One tryptophan stands out on the target, L-2-amino-thiazoline-4-carboxylic acid hydrolase from Polyangiales: three helices of the starting 90-residue minibinder converge on it. All structures and outcomes here come from computation, not experiment.

Target: MMGELARWRPSLVEAIAQREGREAAEAICDDAAQRLDAMLDSIPDAGWTAPHMRAFTIGGAIYVATYLALVPRGYDAARAWDVCEAATRARFAGMRGMERSMAANGLFVWPMKALSRWIAKRSHEAPVGGWVFDFVEGEPGTFEYGVDYKRCAIRELAIANGAAEFAPYICLADVPGSEVFGWGLTRTETIAQGGSRCDFRFQRGAETRVRVKLPITR

Starting binder: MRLSRLRRELDRDLFFFFSFVRDSRDEYLADYGSGDDARDAFNDAIFDFFREELGRENRERAKRALRLYRRFFGRDSPRLSRRVDDYVAR

This is the structural model for those sequences.
């Protein structure tokens, strides 16, 4: 858990330092680390079947902790997300070997899709790490398969930690993921933006098409 | 470690899946302890997945995956061995 933050820290420090200088960036990341440590006990366990779902929530917790550490420096959610997005792209671009192969290909291997179907059914009996979702069978020529999230553990974590306004921005992390790893993500709504679901559709190698309803300032 | 030898015996898709299973198992046992009860609970969930999801459409694929799972992740589990042997025999 704190080891995941250590893997993110070089990218976070660099992105923050471009705006605040290195000394302030290190102090902000030290504060974020303390905030992350304080929230780890509140992150639901996903059990064996979905450690990646808990890993997604830990990734969300890193964004929440970073945001909360930037607020005292006058950052609003949009500016904080500009920093987090830059750090995210740097981290993903730096992935190599098996880690990168899993990120780029794992969504499309048949046992992982089978597992997603199985977890989806069980998530309606009890949320899996705070997540509830449906598996969406593919439509030939349109998308290979999809997932409709009905409960978002990252949104719940952000609300619980006084960062509700940041949750919709965290949803944008899927854009660099899809662009760097070639998921071909189409998504038109998220729960955090007020939708009834997060409607992920994947088509390997296709253009990423994510609808954004937020004020995004450049 | 053991996963590098597994690569020689599996197609690419199953190799990716067993890499995921290893990471899942390590995280589960860190959270629930590494005793026999926790191992049996993890193994039961894997067995149920293979039988219920993979085996419904292709029983022989599920049998092969379960034999390999037991060999690499459940070797010293009498409960898992009995369940796998019973499933494979049918």
């Amino acid at each position: 858990m704190m080891g995941e933050l250590a893997r993110w820290r070089p990218s976070l420090v660099e992105a923050i330092a471009q705006r605040e200088g290195r000394e302030a960036a290190e102090a902000i990341c030290d504060d974020a680390a303390q905030r992350l440590d304080a929230m780890l006990d509140s992150i639901p366990d996903a059990g064996w079947t979905a450690p990646h779902m808990r890993a997604f929530t830990i990734g969300g917790a890193i964004y929440v902790a970073t945001y909360l550490a930037l607020v005292p420096r006058g950052y609003d959610a949009a500016r904080a997300w500009d920093v987090c997005e830059a750090a995210t792209r740097a981290r993903f671009a730096g992935m190599r070997g098996m880690e990168r192969s899993m990120a780029a290909n794992g969504l499309f291997v048949w046992p992982m899709k089978a597992l997603s179907r199985w977890i989806a059914k069980r998530s309606h009996e009890a949320p899996v790490g705070g997540w509830v979702f449906d598996f969406v069978e593919g439509e030939p020529g349109t998308f290979e398969y999809g997932v409709d999230y009905k409960r978002c553990a990252i949104r719940e974590l952000a609300i619980a930690n006084g960062a509700a306004e940041f949750a919709p921005y965290i949803c944008l992390a899927d854009v660099p993921g899809s662009e760097v790893f070639g998921w071909g993500l189409t998504r038109t709504e998220t729960i955090a933006q007020g939708g009834s679901r997060c409607d992920f559709r994947f088509q390997r190698g296709a253009e990423t098409r994510v609808r954004v309803k937020l004020p995004i300032t450049r | 470690m053991r996963l590098s030898r597994l690569r020689r015996e599996l197609d690419r898709d199953l190799f990716f899946f067993f890499s995921f299973v290893r990471d899942s198992r390590d995280e589960y046992l860190a959270d629930y302890g590494s005793g026999d009860d926790a191992r049996d609970a993890f193994n039961d969930a894997i067995f149920d997945f293979f039988r219920e999801e993979l085996g419904r459409e292709n029983r022989e694929r599920a049998k092969r995956a379960l034999r390999l799972y037991r060999r690499f992740f459940g070797r010293d589990s009498p409960r898992l061995s009995r369940r796998v042997d019973d499933y494979v025999a049918r």

That tryptophan is Trp110. Each variant is built on the best design so far and compared with it. Swapped residues are always the binder's, and the residues they touch are the target's.

## Positions 13 and 52

Aspartate 13 to asparagine alters a first-helix contact with Val109 and Trp110, while glutamate 52 to glycine removes a second-helix hydrogen bond to Trp118. The probable effect is a large impairment. The binder cannot be placed reliably, perhaps because glycine both forfeits that bond and loosens the helix.

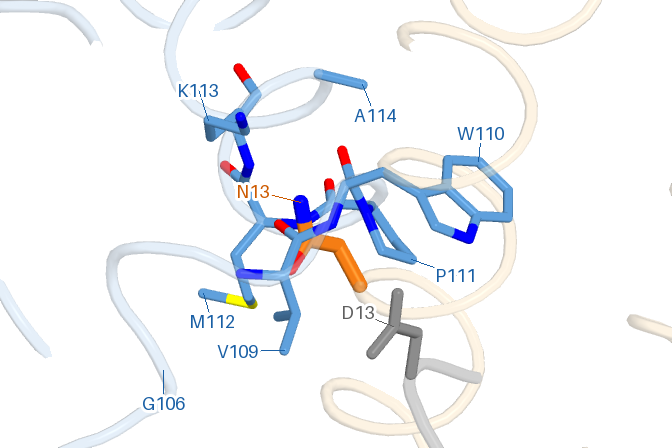
Aspartate 13 to asparagine, overlaid on the earlier pose near Val109 and Trp110, with the old side chain gray, the new orange and target residues blue. Dashes in these pictures mark polar contacts in a single prediction; a bond that most other predictions lack is treated as absent in the text.

## Positions 45 and 64

Alanine 45, against Trp48 in a target loop, becomes isoleucine, and arginine 64, without a steady contact, becomes glutamate. Predicted binding goes up, and both swaps are kept. Ile45 reaches Trp118 as well as Trp48, while Glu64 stays clear. Bridging two aromatic rings with a greasy side chain is the likelier explanation, though neither swap is tested alone.

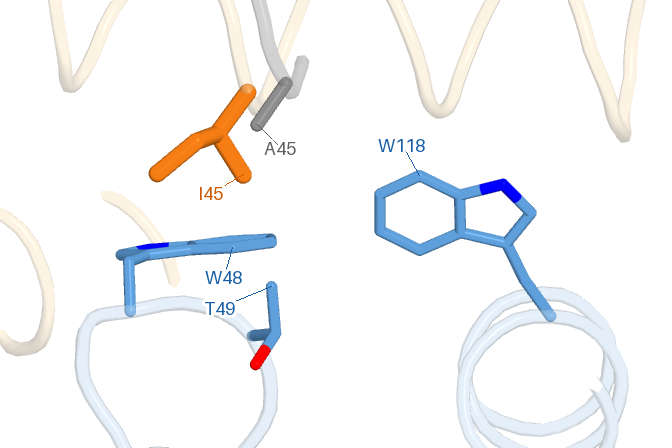
Alanine 45 to isoleucine beside the target's Trp48, Thr49 and Trp118.

## Positions 20 and 45

Phenylalanine 20 to lysine replaces a ring lying against Pro51, His52, Met112 and Leu115; isoleucine 45 to valine trims the tryptophan bridge. The modelled binder holds on more loosely. Val45 keeps both partners but Lys20 retains only Met112, suggesting that a charged chain poorly fills this largely nonpolar patch.

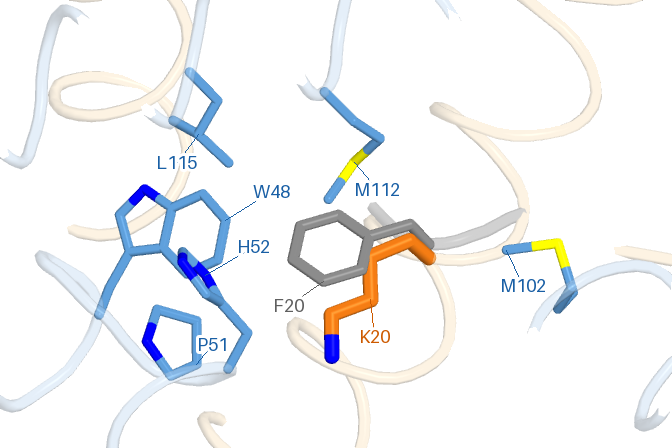
Phenylalanine 20 to lysine near the target's Pro51, His52, Met112 and Leu115.

## Positions 24, 31 and 45

Serine 24, on Pro51, becomes leucine; aspartate 31, near Asp45, becomes glutamate; and isoleucine 45, between the tryptophans, becomes glutamate. The predicted outcome is a large loss of binding. Glu45 no longer reaches Trp118, and the binder's Tyr32 and Glu52 lose their hydrogen bonds. A carboxylate probably sits badly between the rings, although leucine's bulk could also contribute.

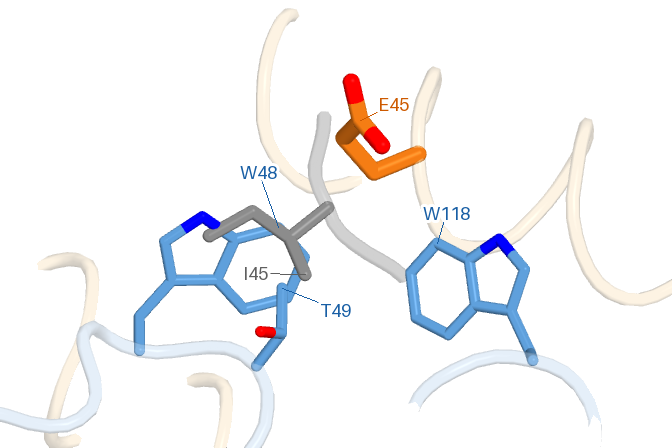
Isoleucine 45 to glutamate beside the target's Trp48, Thr49 and Trp118.

## Positions 13 and 31

Aspartate 13 to glutamate lengthens the acid touching Val109, Trp110 and Pro111, and aspartate 31 to glutamate lengthens the one near Asp45. Computed binding holds steady, so neither is kept. Glu13 gives up Pro111 while Glu31 moves clear of the like charge, small changes that may cancel.

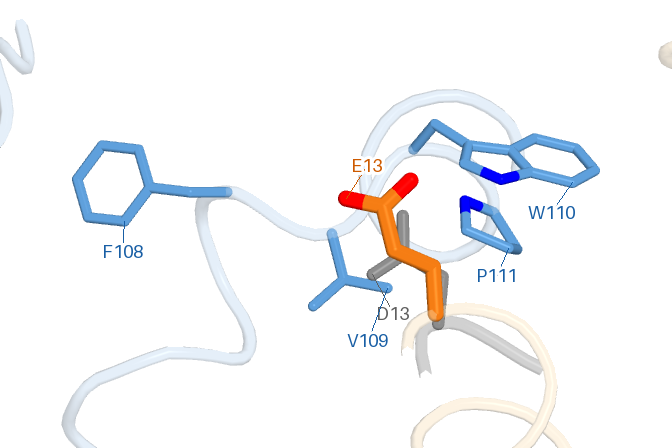
Aspartate 13 to glutamate near the target's Val109, Trp110 and Pro111.

## Positions 13 and 19

Aspartate 13 to glutamate, again beside Trp110, comes with serine 19 to leucine, where serine only grazes Met102. The prediction is no real change, and the pair is dropped. Glu13 hydrogen-bonds to the Trp110 backbone and Leu19 meets Met98 and Met102, but the binder's Phe15 leaves Met98 and its Phe20 leaves Leu115. Contacts seem mostly redistributed.

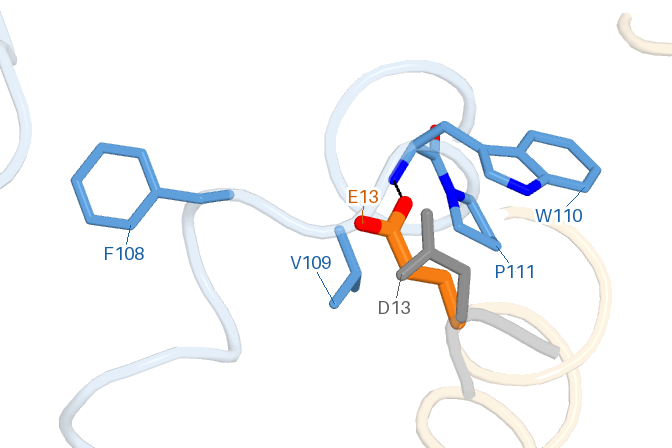
Aspartate 13 to glutamate alongside the target's Phe108 through Pro111.

## Positions 13, 31 and 54

Aspartate 13 to glutamate and aspartate 31 to glutamate, by Trp110 and Asp45 respectively, are joined by leucine 54 to isoleucine, also on Trp110. This is a probable improvement, and all three carry forward. The binder's Glu13 and Leu10 hydrogen-bond to Trp110, and Glu31 forms a salt bridge with the target's Arg54.

The two glutamates alone were neutral, so Ile54 makes the difference in this background. It touches the same tryptophan as before; perhaps its branched shape reseats the neighbouring helices.

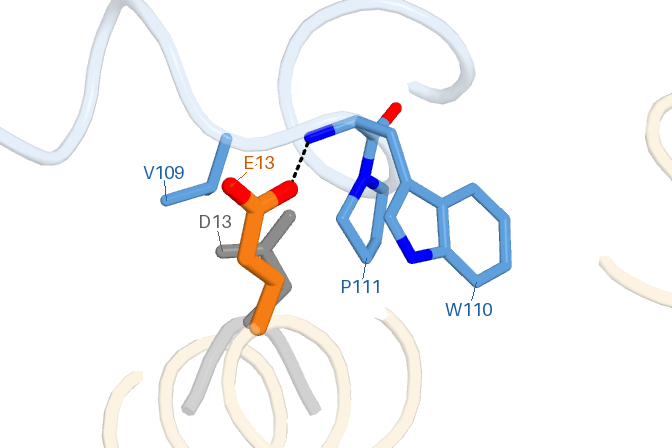
Aspartate 13 to glutamate against the target's Val109, Trp110 and Pro111.

## Positions 16, 17 and 52

Phenylalanine 16, spread across Met102, Val109 and their neighbours, becomes histidine. Phenylalanine 17, on Pro111 and Met112, becomes threonine, and glutamate 52, bonded to Trp118, becomes leucine. Expected binding falls steeply, with no dependable pose. Losing two hydrophobic rings and a hydrogen bond together is presumably too much.

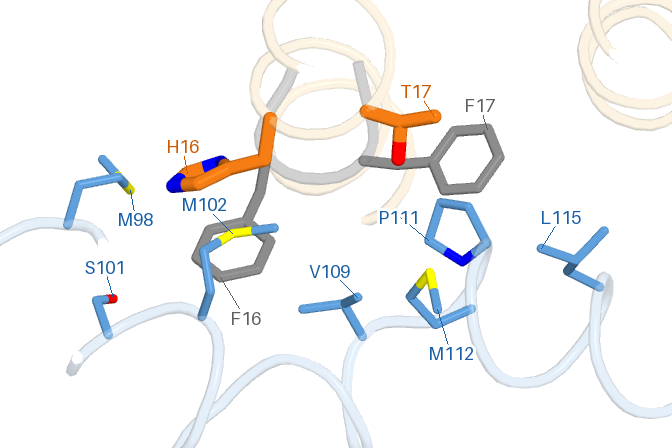
Phenylalanine 16 to histidine and phenylalanine 17 to threonine, overlaid on the earlier pose near Met102, Val109, Pro111 and Met112.

## Positions 13 and 45

Glutamate 13 to aspartate shortens the side chain bonded to Trp110, and isoleucine 45 to alanine cuts back the one spanning Trp48, Thr49 and Trp118. The binder is predicted to hold on far more loosely. It shifts, bringing Asp13 to the target's Arg7 and Arg54, and Ala45 to Trp110 and Pro111. Weaker anchoring may contribute, but the starting design has both residues, so that cannot be the whole story.

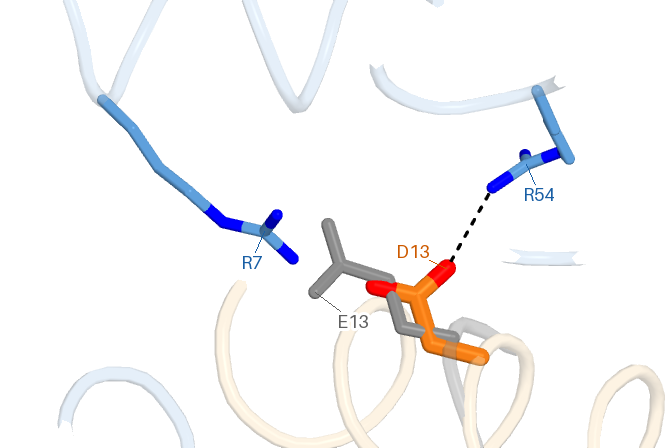
Glutamate 13 to aspartate by the target's Arg7 and Arg54, with the old binder overlaid on the new pose.

## Positions 10, 49 and 53

Leucine 10, on Trp110, becomes methionine, and phenylalanine 49, on Ala114, Leu115 and Trp118, becomes isoleucine. Glutamate 53, paired with Lys121, becomes phenylalanine. The computed result is a large loss, and no clear pose emerges. The second helix likely suffers from giving up both its flat ring and its salt bridge.

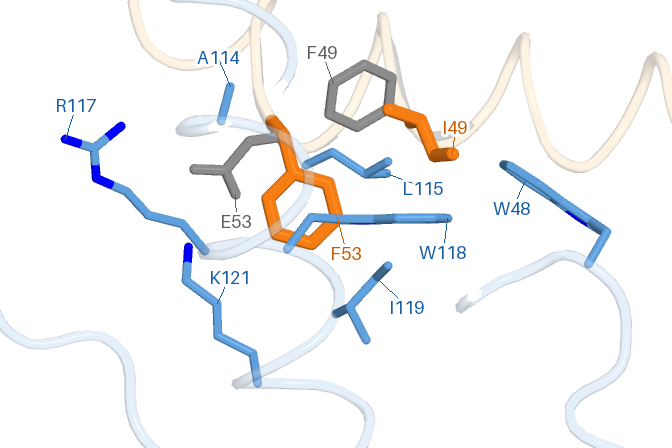
Glutamate 53 to phenylalanine and phenylalanine 49 to isoleucine, overlaid on the earlier pose near Leu115, Trp118 and Lys121.

## Positions 27, 46 and 49

Glutamate 27, just brushing the target's Arg54, becomes alanine; isoleucine 46, on Trp48, becomes threonine; and phenylalanine 49, on the Trp118 helix, becomes arginine. Predicted binding deteriorates sharply. The pose moves, Thr46 loses contact, Arg49 misses Ala114, and the hydrogen bonds to Trp110 disappear. Polar side chains probably suit these hydrophobic seats poorly.

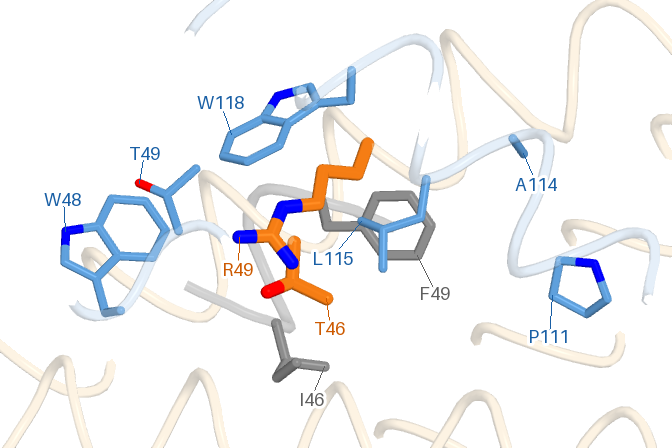
Phenylalanine 49 to arginine and isoleucine 46 to threonine near the target's Trp48, Leu115 and Trp118.

## Positions 45 and 53

Isoleucine 45 to phenylalanine enlarges the tryptophan bridge, and glutamate 53 to valine replaces an acid touching Ala114, Trp118 and Lys121. The model calls for much weaker binding. Phe45 adds Leu115, but Val53 keeps only Trp118, and the binder's Glu52 loses its hydrogen bond. Extra packing apparently cannot replace the polar links, and the ring may crowd its neighbours.

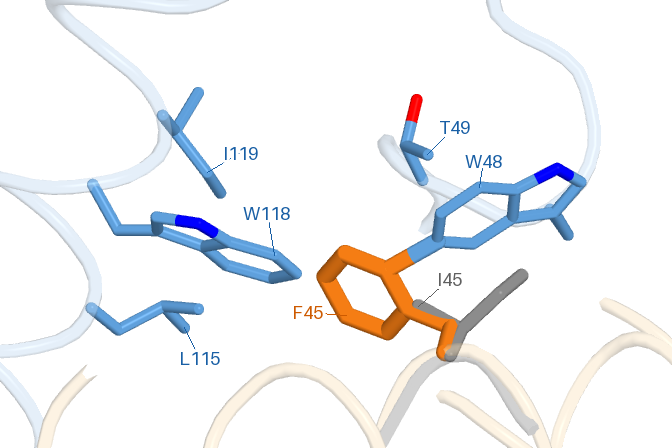
Isoleucine 45 to phenylalanine among the target's Trp48, Thr49, Leu115 and Trp118.

## Positions 14 and 42

Leucine 14, on Trp110, becomes phenylalanine, and phenylalanine 42, on Trp48, becomes leucine. A severe impairment is probable, and the binder finds no settled position. Both sites remain hydrophobic, so shape is the suspect, though either swap could be responsible.

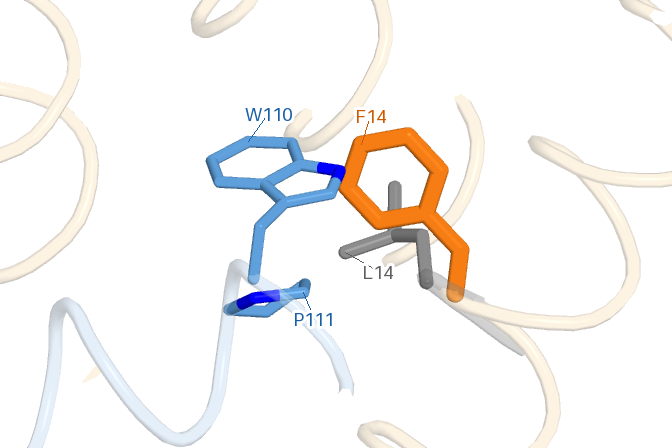
Leucine 14 to phenylalanine, overlaid on the earlier pose beside Trp110 and Pro111.

## Positions 42, 53 and 61

Phenylalanine 42 to tyrosine adds a hydroxyl by Trp48, glutamate 53 to aspartate shortens the partner of Lys121, and arginine 61 to aspartate reverses a charge by Trp110. Modelled binding drops substantially. The binder shifts, and Asp53 hardly reaches Trp118 and misses Lys121. Length may matter there as much as charge, while Asp61 cannot offer the cation that aromatic rings favor.

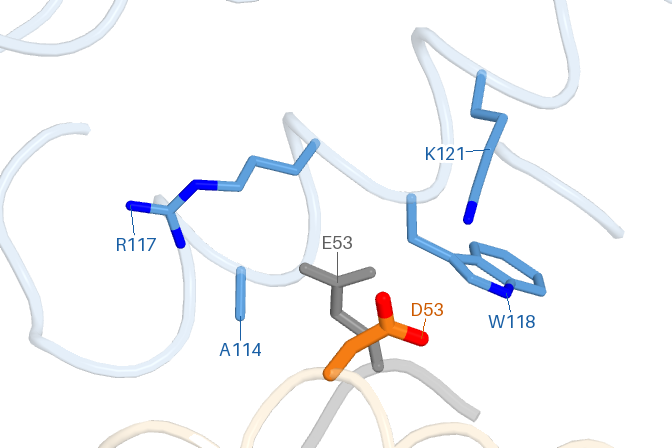
Glutamate 53 to aspartate near the target's Ala114, Arg117, Trp118 and Lys121.

## Positions 24 and 42

Serine 24, on Pro51, becomes valine, and phenylalanine 42, on Trp48, becomes glutamine. The predicted grip is far looser. Both keep their partners, though the binder's Tyr32 loses its hydrogen bond to Asp45. The contacts explain little; glutamine may simply cover tryptophan less well.

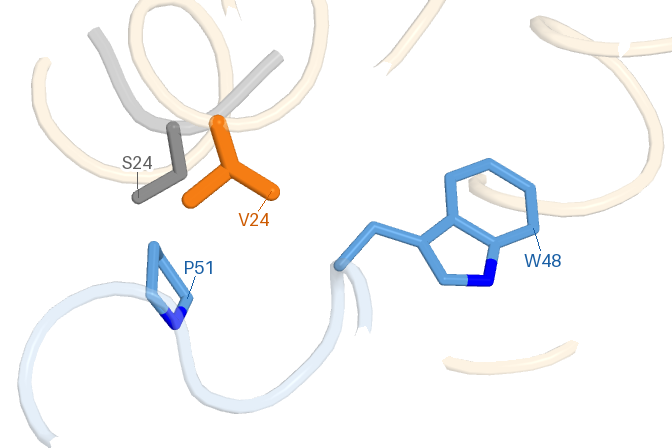
Serine 24 to valine beside the target's Trp48 and Pro51.

## What the target wants

The best design overall combines glutamates at 13, 31 and 64 with isoleucines at 45 and 54.

Final binder: MRLSRLRRELDRELFFFFSFVRDSRDEYLAEYGSGDDARDAFNDIIFDFFREEIGRENRERAKEALRLYRRFFGRDSPRLSRRVDDYVAR

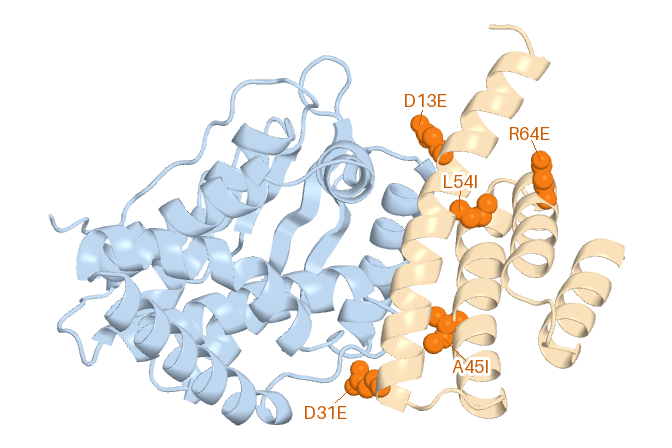
The final complex, target pale blue and binder pale orange, with side chains that differ from the start as orange spheres.

The predictions favor close hydrophobic packing around three target tryptophans. Trp110 takes the binder's Leu10, Leu14 and Ile54, with Glu13 bonding to its backbone and Arg61 alongside. Trp48 takes Phe42 and Ile46, Trp118 takes Phe49, and a medium-sized aliphatic residue, Ile45, links the two. The binder's Phe16, Phe17 and Phe20 cover the methionine- and proline-rich surface between them.

At the rim, the models favor long acids: binder Glu31 for the target's Arg54, Glu52 for Trp118 and Glu53 for Lys121. They argue against putting polar residues in the hydrophobic seats, enlarging Ser24, or replacing Glu52 or Glu53. Since the swaps came in groups, these preferences are firmer for patches than for single positions.